# Minibinder design against a Chlorobiaceae L,D-transpeptidase family protein

A cysteine on a short stretch of helix marks this site, with a phenylalanine beside it and arginines on the loop that follows. The target is a murein L,D-transpeptidase catalytic domain family protein from Chlorobiaceae, and the binder is an 80-residue miniprotein. All structures here are computed, and each verdict on binding is a prediction from the modelled interface, not a measurement.

Target sequence: MKKGIVALLMLFMVLPVTGRSTTMDNTSQNRWISSMMRAIERNNDINPQALRLALQGYWNLYSEGQLRRKDVLTVIDFSKPSDTKRLFIIDVSQGKILQSSLVAHGRNSGGVYATNFSNRPGSYQSSLGFYLTSNTYDGKHGYSLVLKGIDRGINDNAEQRNIVLHGADYVSEQFIRCNGRLGRSLGCPAVPMEERFEVIDKIKDGSCLFIYHDGRDYASRSAVLNPEMASRIAQSDNPA

Starting binder: MKISLLDKPPEEFTAEEAQEVLELARKYGIGPLEGVSAEAVERAYANLRAGRELSEEELQILGAVDELLDRAYREYEAEQ

Co-folded model of the target and the binder:
């Protein structure tokens, strides 16, 4: 009776070359995120998954020296219906929400719910992911905040597409009462006209802004959430 | 169908585009736009562009145009 011994030589002596030594950073990150989530979730309707991803990205951007403004984090949750307050400005030092607001999505992203997203110019769809806020200007939408998309392939066409945060009169509770949903933009996040100065002035000049949806593919594709893939944040695009 | 209405935001519509909106509204049977003049549509978007407070009637015009454009876009896609 032949017993063939097949020697499977599996050579596993290759030393890891990746940043496995980041375990202490991950432990500090997890503690900080848990602390922030406990502080914020007690009294707020913010989606815990949206908040967790926002805090993870904020931590990574902060650690890489990408944030000119470290005091605020903005979260837009497009998993929520457009007739609810789904933009949240968070004081990072205190772990509390400073302000929540209505925010419109792009016309081709959906009706009451945004369900479709794109980075393509001319799509009239919102994009997901991390942005850095930049300067303001007075344009065709009035007082406007430039958003720099920093998630490669996800929102990095934002400047080419002229994506800005601005006020709009179709973003109001009165519009909702008249029409049964919020108005829509061509891809820009639009806030109530009467709140535009307060929102923009709180977050302008280099803070983290995150646009969330509960689709499966974003978190694995984001270089901001997965810094091992590559940093998508070019320091030449965001000089201090 | 006039593809130009699908290519830009309603707050940028011209007077000619406001007329096109009303022609499409008749085609699709958009009730809130029945009896609405081109001047009323134009005024709603002029007020929107200027950042002036909109009346309830003007907000209803905006919402009806938004629905109209959704229908026009879906019909355009179905024809491709």
């Amino acid at each position: 009776m032949k017993k063939g011994i097949v020697a499977l030589l599996m050579l596993f002596m290759v030393l890891p070359v990746t940043g496995r030594s980041t375990t202490m950073d991950n432990t500090s990150q997890n503690r900080w995120i848990s602390s922030m989530m406990r502080a914020i979730e007690r009294n707020n309707d913010i989606n815990p998954q949206a908040l967790r991803l926002a805090l993870q990205g904020y931590w990574n951007l902060y650690s890489e020296g990408q944030l000119r403004r470290k005091d605020v984090l903005t979260v837009i949750d497009f998993s929520k219906p457009s007739d609810t307050k789904r933009l949240f400005i968070i004081d990072v030092s205190q772990g509390k929400i400073l302000q929540s607001s209505l925010v419109a999505h792009g016309r081709n992203s959906g009706g009451v719910y945004a369900t479709n997203f794109s980075n393509r110019p001319g799509s009239y769809q919102s994009s997901l992911g991390f942005y850095l806020t930049s300067n303001t200007y007075d344009g065709k939408h009035g007082y406007s905040l430039v958003l720099k998309g920093i998630d490669r392939g996800i929102n990095d066409n934002a400047e080419q597409r002229n994506i800005v945060l601005h006020g709009a009169d179709y973003v109001s509770e009165q519009f909702i009462r008249c029409n049964g949903r919020l108005g829509r933009s061509l891809g820009c996040p639009a806030v109530p006209m009467e709140e535009r100065f307060e929102v923009i002035d709180k977050i302008k000049d280099g803070s983290c802004l995150f646009i969330y949806h509960d689709g499966r593919d974003y978190a694995s594709r984001s270089a901001v959430l997965n810094p091992e893939m590559a940093s998508r944040i070019a320091q030449s695009d965001n000089p201090a | 169908m006039k593809i130009s209405l699908l290519d830009k935001p309603p707050e940028e519509f011209t007077a000619e585009e406001a007329q096109e909106v009303l022609e499409l509204a008749r085609k699709y049977g958009i009730g809130p736009l029945e009896g609405v003049s081109a001047e009323a549509v134009e005024r709603a978007y002029a007020n929107l562009r200027a950042g002036r407070e909109l009346s309830e009637e003007e907000l209803q015009i905006l919402g009806a145009v938004d629905e109209l454009l959704d229908r026009a876009y879906r019909e355009y896609e179905a024809e491709q």

In the starting model, the binder's fourth helix runs past the target's Phe175, Cys178, Arg181 and Arg184, while its N-terminal loop lies along the target's Tyr124 and Leu186. Each step changes the working design, meaning the best so far. Swaps are always in the binder, and the partners they contact belong to the target.

## 1. Ala64 to Asp

With Ala64 swapped to Asp, the design ranks about level with the start. Both side chains, on helix 4, only graze the target's Asn179. The binder's Asp66 and Asp70 gain salt bridges to Arg107, but these bring no predicted benefit, and Ala stays.

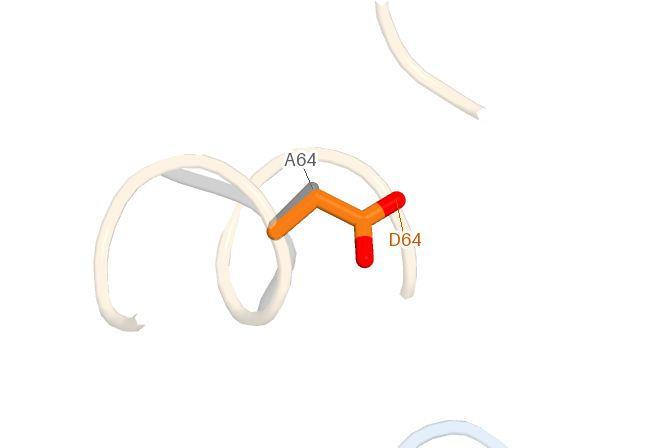
Ala64 to Asp, with the old side chain gray and the new one orange; target residues, blue in these close-ups, are too distant to appear here. Here and below, any dashes link polar atoms that lie close in one sampled model; the text counts only contacts that most of the models share.

## 2. Glu11 to Arg and Leu59 to Gln

Swapping Glu11 to Arg and Leu59 to Gln makes the modelled interaction far weaker. Glu11, in a loop, has no lasting target contact, whereas Leu59 on helix 4 rests against Gln174, Phe175 and Cys178 and hydrogen-bonds to Asn179 through its backbone. The variant cannot be placed reliably on the target. A polar amide on this largely nonpolar patch is the likelier cause, though the swaps are not tested separately. Both are dropped.

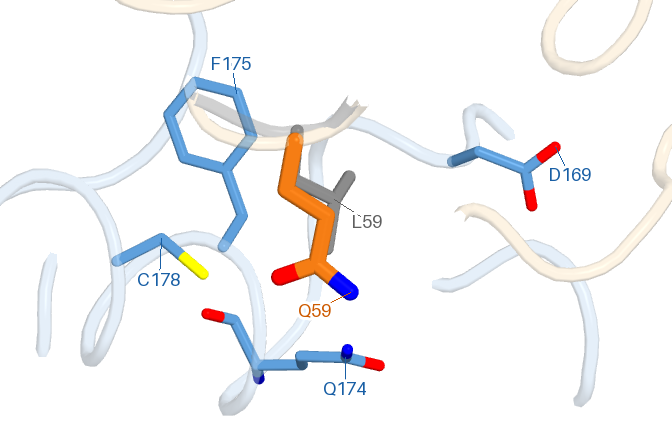
Leu59 to Gln, laid onto the earlier design's pose, with target Asp169, Gln174, Phe175 and Cys178.

## 3. Leu59 to Tyr

Leu59 to Tyr ranks lower. Tyr keeps the same packing partners and the backbone bond to Asn179. Elsewhere, the binder's Leu6 gains a backbone bond to Tyr124, and its Glu67 a salt bridge to Arg181. The contacts do not explain the decline, although a bulky ring may fit less comfortably than Leu, which is retained.

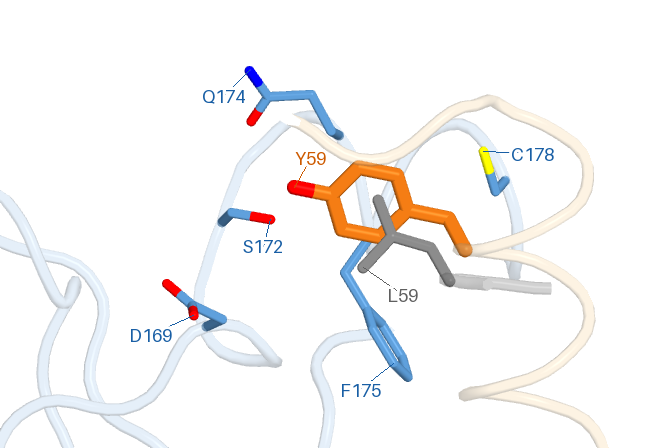
Leu59 to Tyr, with target Asp169, Ser172, Gln174, Phe175 and Cys178.

## 4. Glu53 to Lys

The modelled interaction gets stronger when Glu53 becomes Lys. In the loop before helix 4, Glu makes no persistent contact, while Lys just reaches the target's Asp169. Replacing a negative charge with a positive one near that carboxylate plausibly helps even without a salt bridge. Lys53 joins the working design.

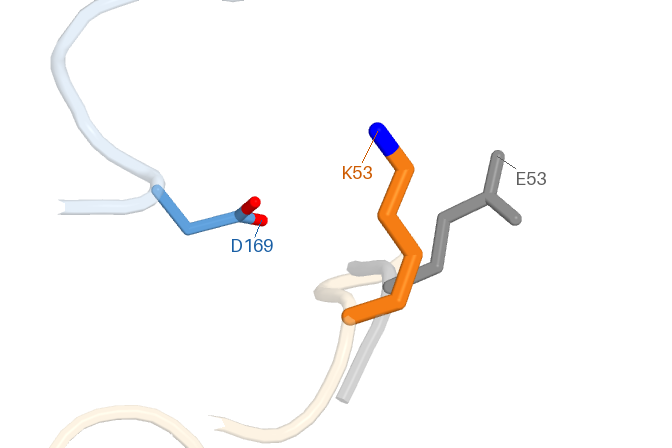
Glu53 to Lys, with target Asp169.

## 5. Glu34 to Asp

Glu34 to Asp leaves the ranking essentially unchanged. The swap shortens a loop side chain while preserving its charge, and neither version holds a contact with the target. The working design keeps Glu.

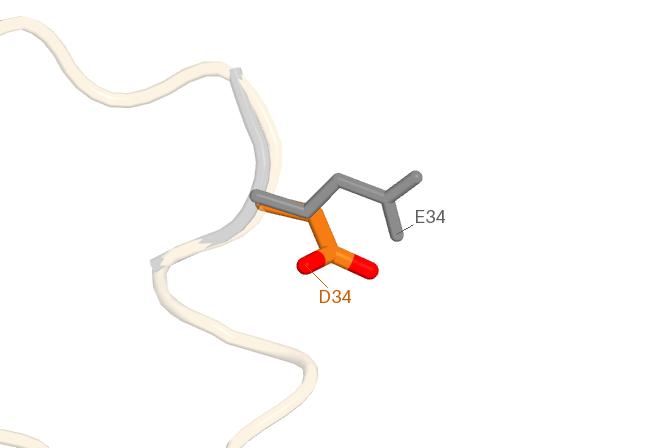
Glu34 to Asp, with no target residue near enough to draw.

## 6. Leu48 to Trp and Leu54 to His

Together, Leu48 to Trp and Leu54 to His weaken the modelled interaction. On helix 3, Trp48 lies against Tyr170 as Leu does. In the working design, loop residue Leu54 leans on Asp169 and bonds to it through the backbone; His preserves this and adds a side-chain hydrogen bond. The binder's Leu6, however, loses a backbone bond to Arg107. Neither swap can be blamed alone, and both are set aside.

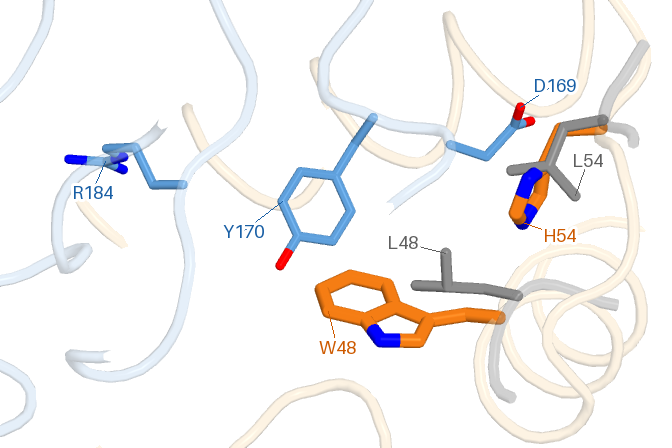
Leu48 to Trp and Leu54 to His, with target Asp169, Tyr170 and Arg184.

## 7. Leu54 to Ile

Changing Leu54 to Ile ranks far lower. Ile still touches Asp169, but the backbone hydrogen bond to it disappears, as does the bond from binder Leu6 to Arg107. Binder Glu56 gains a hydrogen bond to Gln174. Ile branches closer to the backbone than Leu and may push the loop out of its bonding geometry. Leu stays.

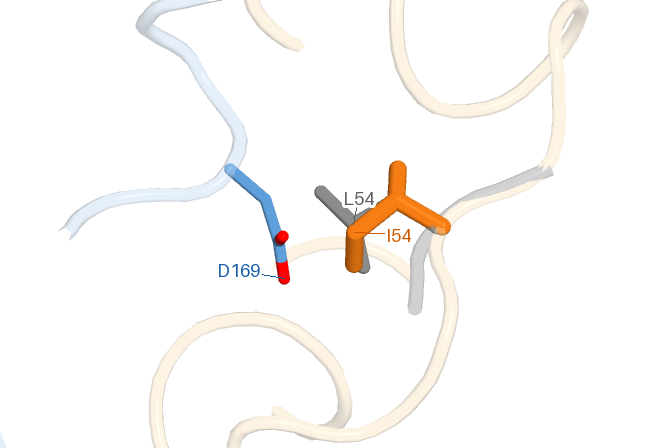
Leu54 to Ile, with target Asp169.

## 8. Lys8 to Leu and Gln60 to His

The pairing of Lys8 to Leu with Gln60 to His gives a weaker modelled interaction. Loop position 8 only brushes Tyr124 either way. On helix 4, His60 sits against Cys178 like Gln and adds a hydrogen bond to its backbone. Binder Glu12 also regains a salt bridge to Lys140, and Leu59 its contact with Cys178. These gains leave the result unexplained, and neither swap is kept.

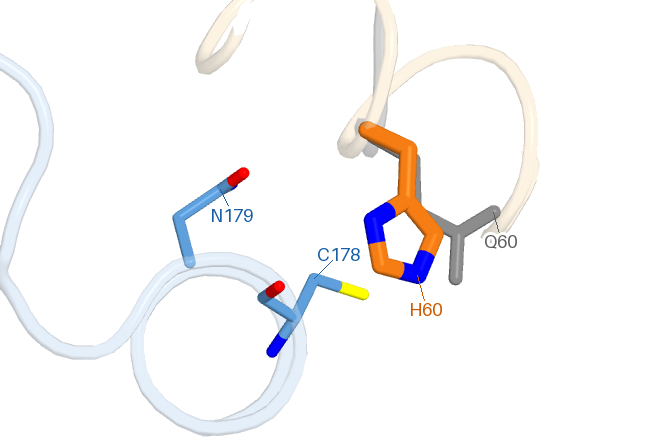
Gln60 to His, with target Cys178 and Asn179.

## 9. Leu54 to Pro

With Leu54 changed to Pro, the design ranks lower. Pro remains against Asp169 but has no backbone NH to donate, and the hydrogen bond is lost. New packing of binder Leu48 on Asp169 and Leu59 on Cys178 does not compensate, so Leu54 remains. The bond probably matters, but the His variant retains it and also ranks lower, so it does not guarantee a good result.

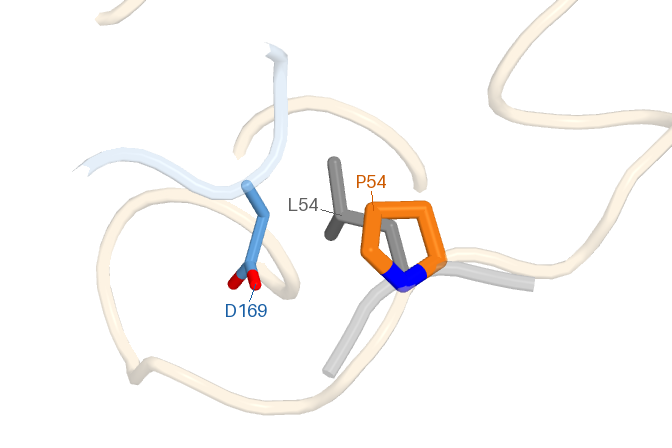
Leu54 to Pro, with target Asp169.

## 10. Glu67 to Asp and Arg74 to Ala

Glu67 to Asp, combined with Arg74 to Ala, strengthens the modelled interaction. Both are on helix 4. Glu67 has only a marginal contact with Arg181, whereas the shorter Asp forms a salt bridge to it. Position 74 stays clear of the target, though losing Arg makes the helix more negative as it faces an arginine-rich surface. Either effect could contribute, and the gain comes despite losing the bond from binder Leu6 to Arg107. Both swaps are carried forward.

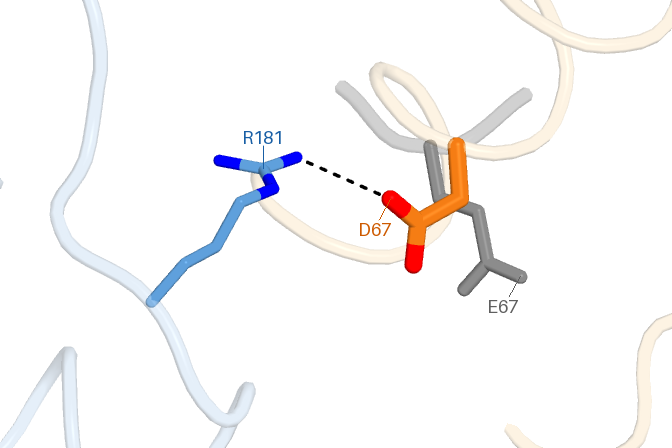
Glu67 to Asp, with target Arg181.

## 11. Gln60 to Arg and Tyr76 to Arg

Introducing Gln60 to Arg and Tyr76 to Arg ranks the design higher. By now Gln60 only skims Cys178 and Asn179, while Arg settles against Cys178, perhaps using its long aliphatic stem. Position 76, further along helix 4, has no stable contact before or after. His60 also reaches Cys178, in a pair that ranks lower, so that contact alone cannot be credited. Both arginines enter the working design.

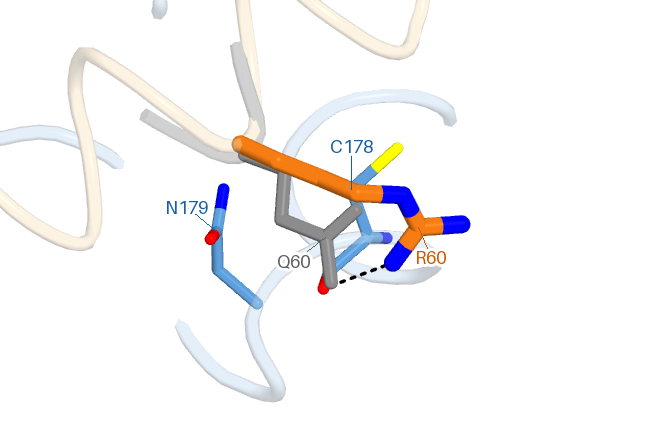
Gln60 to Arg, with target Cys178 and Asn179.

## 12. Asp66 to Glu

The modelled interaction holds about steady with Asp66 swapped to Glu. Both acids pair with Arg181 and Arg184 from helix 4. The longer Glu also lies along those arginines and hydrogen-bonds to the backbone of Arg184. The shared charge seems to matter more than the extra reach, and Asp is kept.

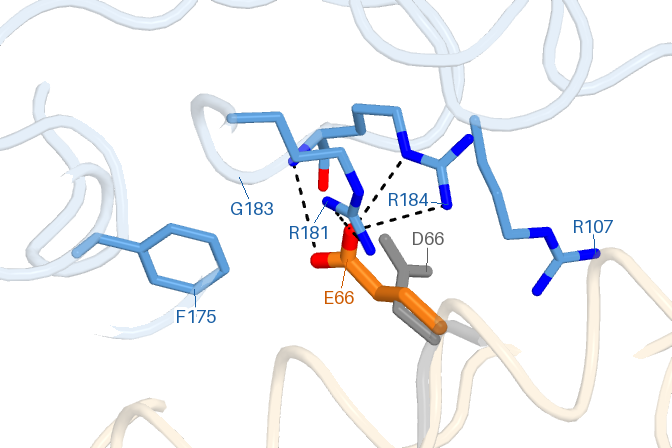
Asp66 to Glu, with target Arg107, Phe175, Arg181, Gly183 and Arg184.

## 13. Pro9 to Met

Pro9 to Met lowers the ranking. Both residues rest on Leu186, but the binder's Gly63 loses a backbone hydrogen bond to Arg181. The rigid Pro may hold the N-terminal loop in a shape that helps seat the whole binder, and it stays in place.

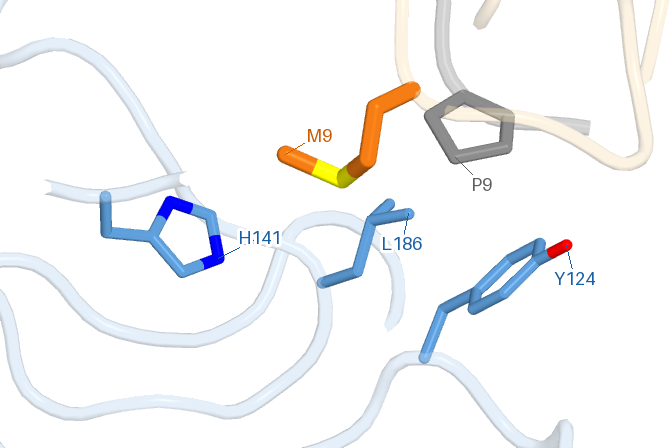
Pro9 to Met, with target Tyr124, His141 and Leu186.

## 14. Leu59 to Phe

For Leu59 to Phe, the modelled interaction gets weaker. Phe keeps the packing against Gln174 and Phe175 and the backbone bond to Asn179, and spreads onto Asp169 and Cys178. Since Tyr and the Gln-containing pair also rank lower, the site appears to prefer a nonpolar side chain of moderate size. Phe is not adopted.

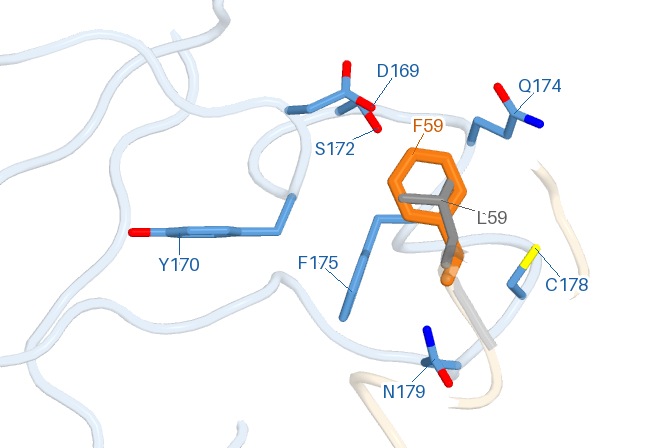
Leu59 to Phe, with target Asp169, Tyr170, Ser172, Gln174, Phe175, Cys178 and Asn179.

## 15. Leu68 to Val

When Leu68 becomes Val, the design ranks higher. Neither side chain on helix 4 engages the target, but the binder's Lys53 gains a hydrogen bond to Gln174. The effect is presumably indirect, perhaps a small change in how the binder packs internally. Val68 is kept.

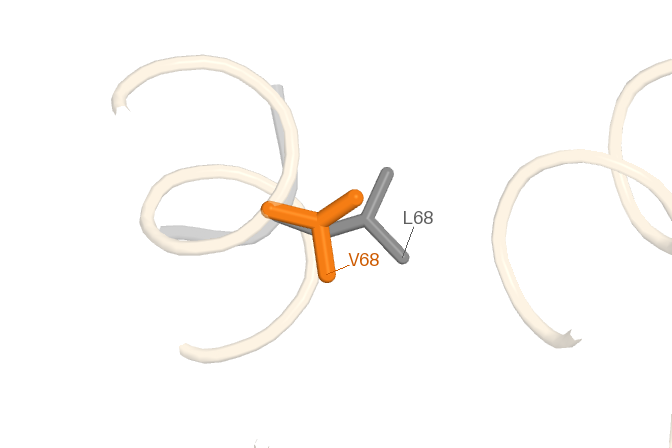
Leu68 to Val, with no target residue close enough to show.

## The resulting design

The best design overall carries Lys53, Arg60, Asp67, Val68, Ala74 and Arg76. It ranks far higher than the start, and its interface is predicted with confidence.

Final binder: MKISLLDKPPEEFTAEEAQEVLELARKYGIGPLEGVSAEAVERAYANLRAGRKLSEEELRILGAVDDVLDRAYAEREAEQ

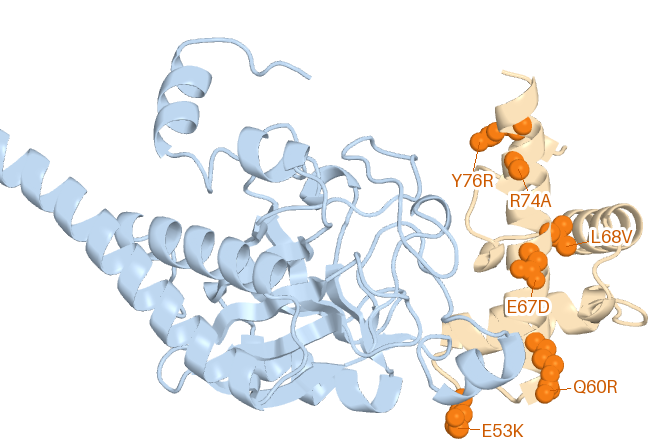
The whole final complex, with the target pale blue, the binder pale orange and side chains that differ from the start as orange spheres.

## What this target wants

The predictions favor an acidic face on binder helix 4, with Asp66, Asp67 and Asp70 meeting the target's Arg181 and Arg184; Glu serves about as well at 66. They also favor Leu at 59 against target Gln174 and Phe175, Leu at 54 with its backbone bonded to Asp169, and Lys over Glu at 53. Arg60 on Cys178 is supported only as part of a pair, as is Asp67.

Around this core, binder Pro9 rests on target Leu186, Leu48 on Tyr170, Leu69 on Arg107 and Tyr73 on Asn108, while Glu12 pairs with Lys140. Of these, only Pro9 is tested alone.

The models argue against aromatic rings and probably polar side chains at 59, Ile or Pro at 54, and Met at 9. They also caution against judging a swap by its added contacts, since several variants gain contacts and still rank lower.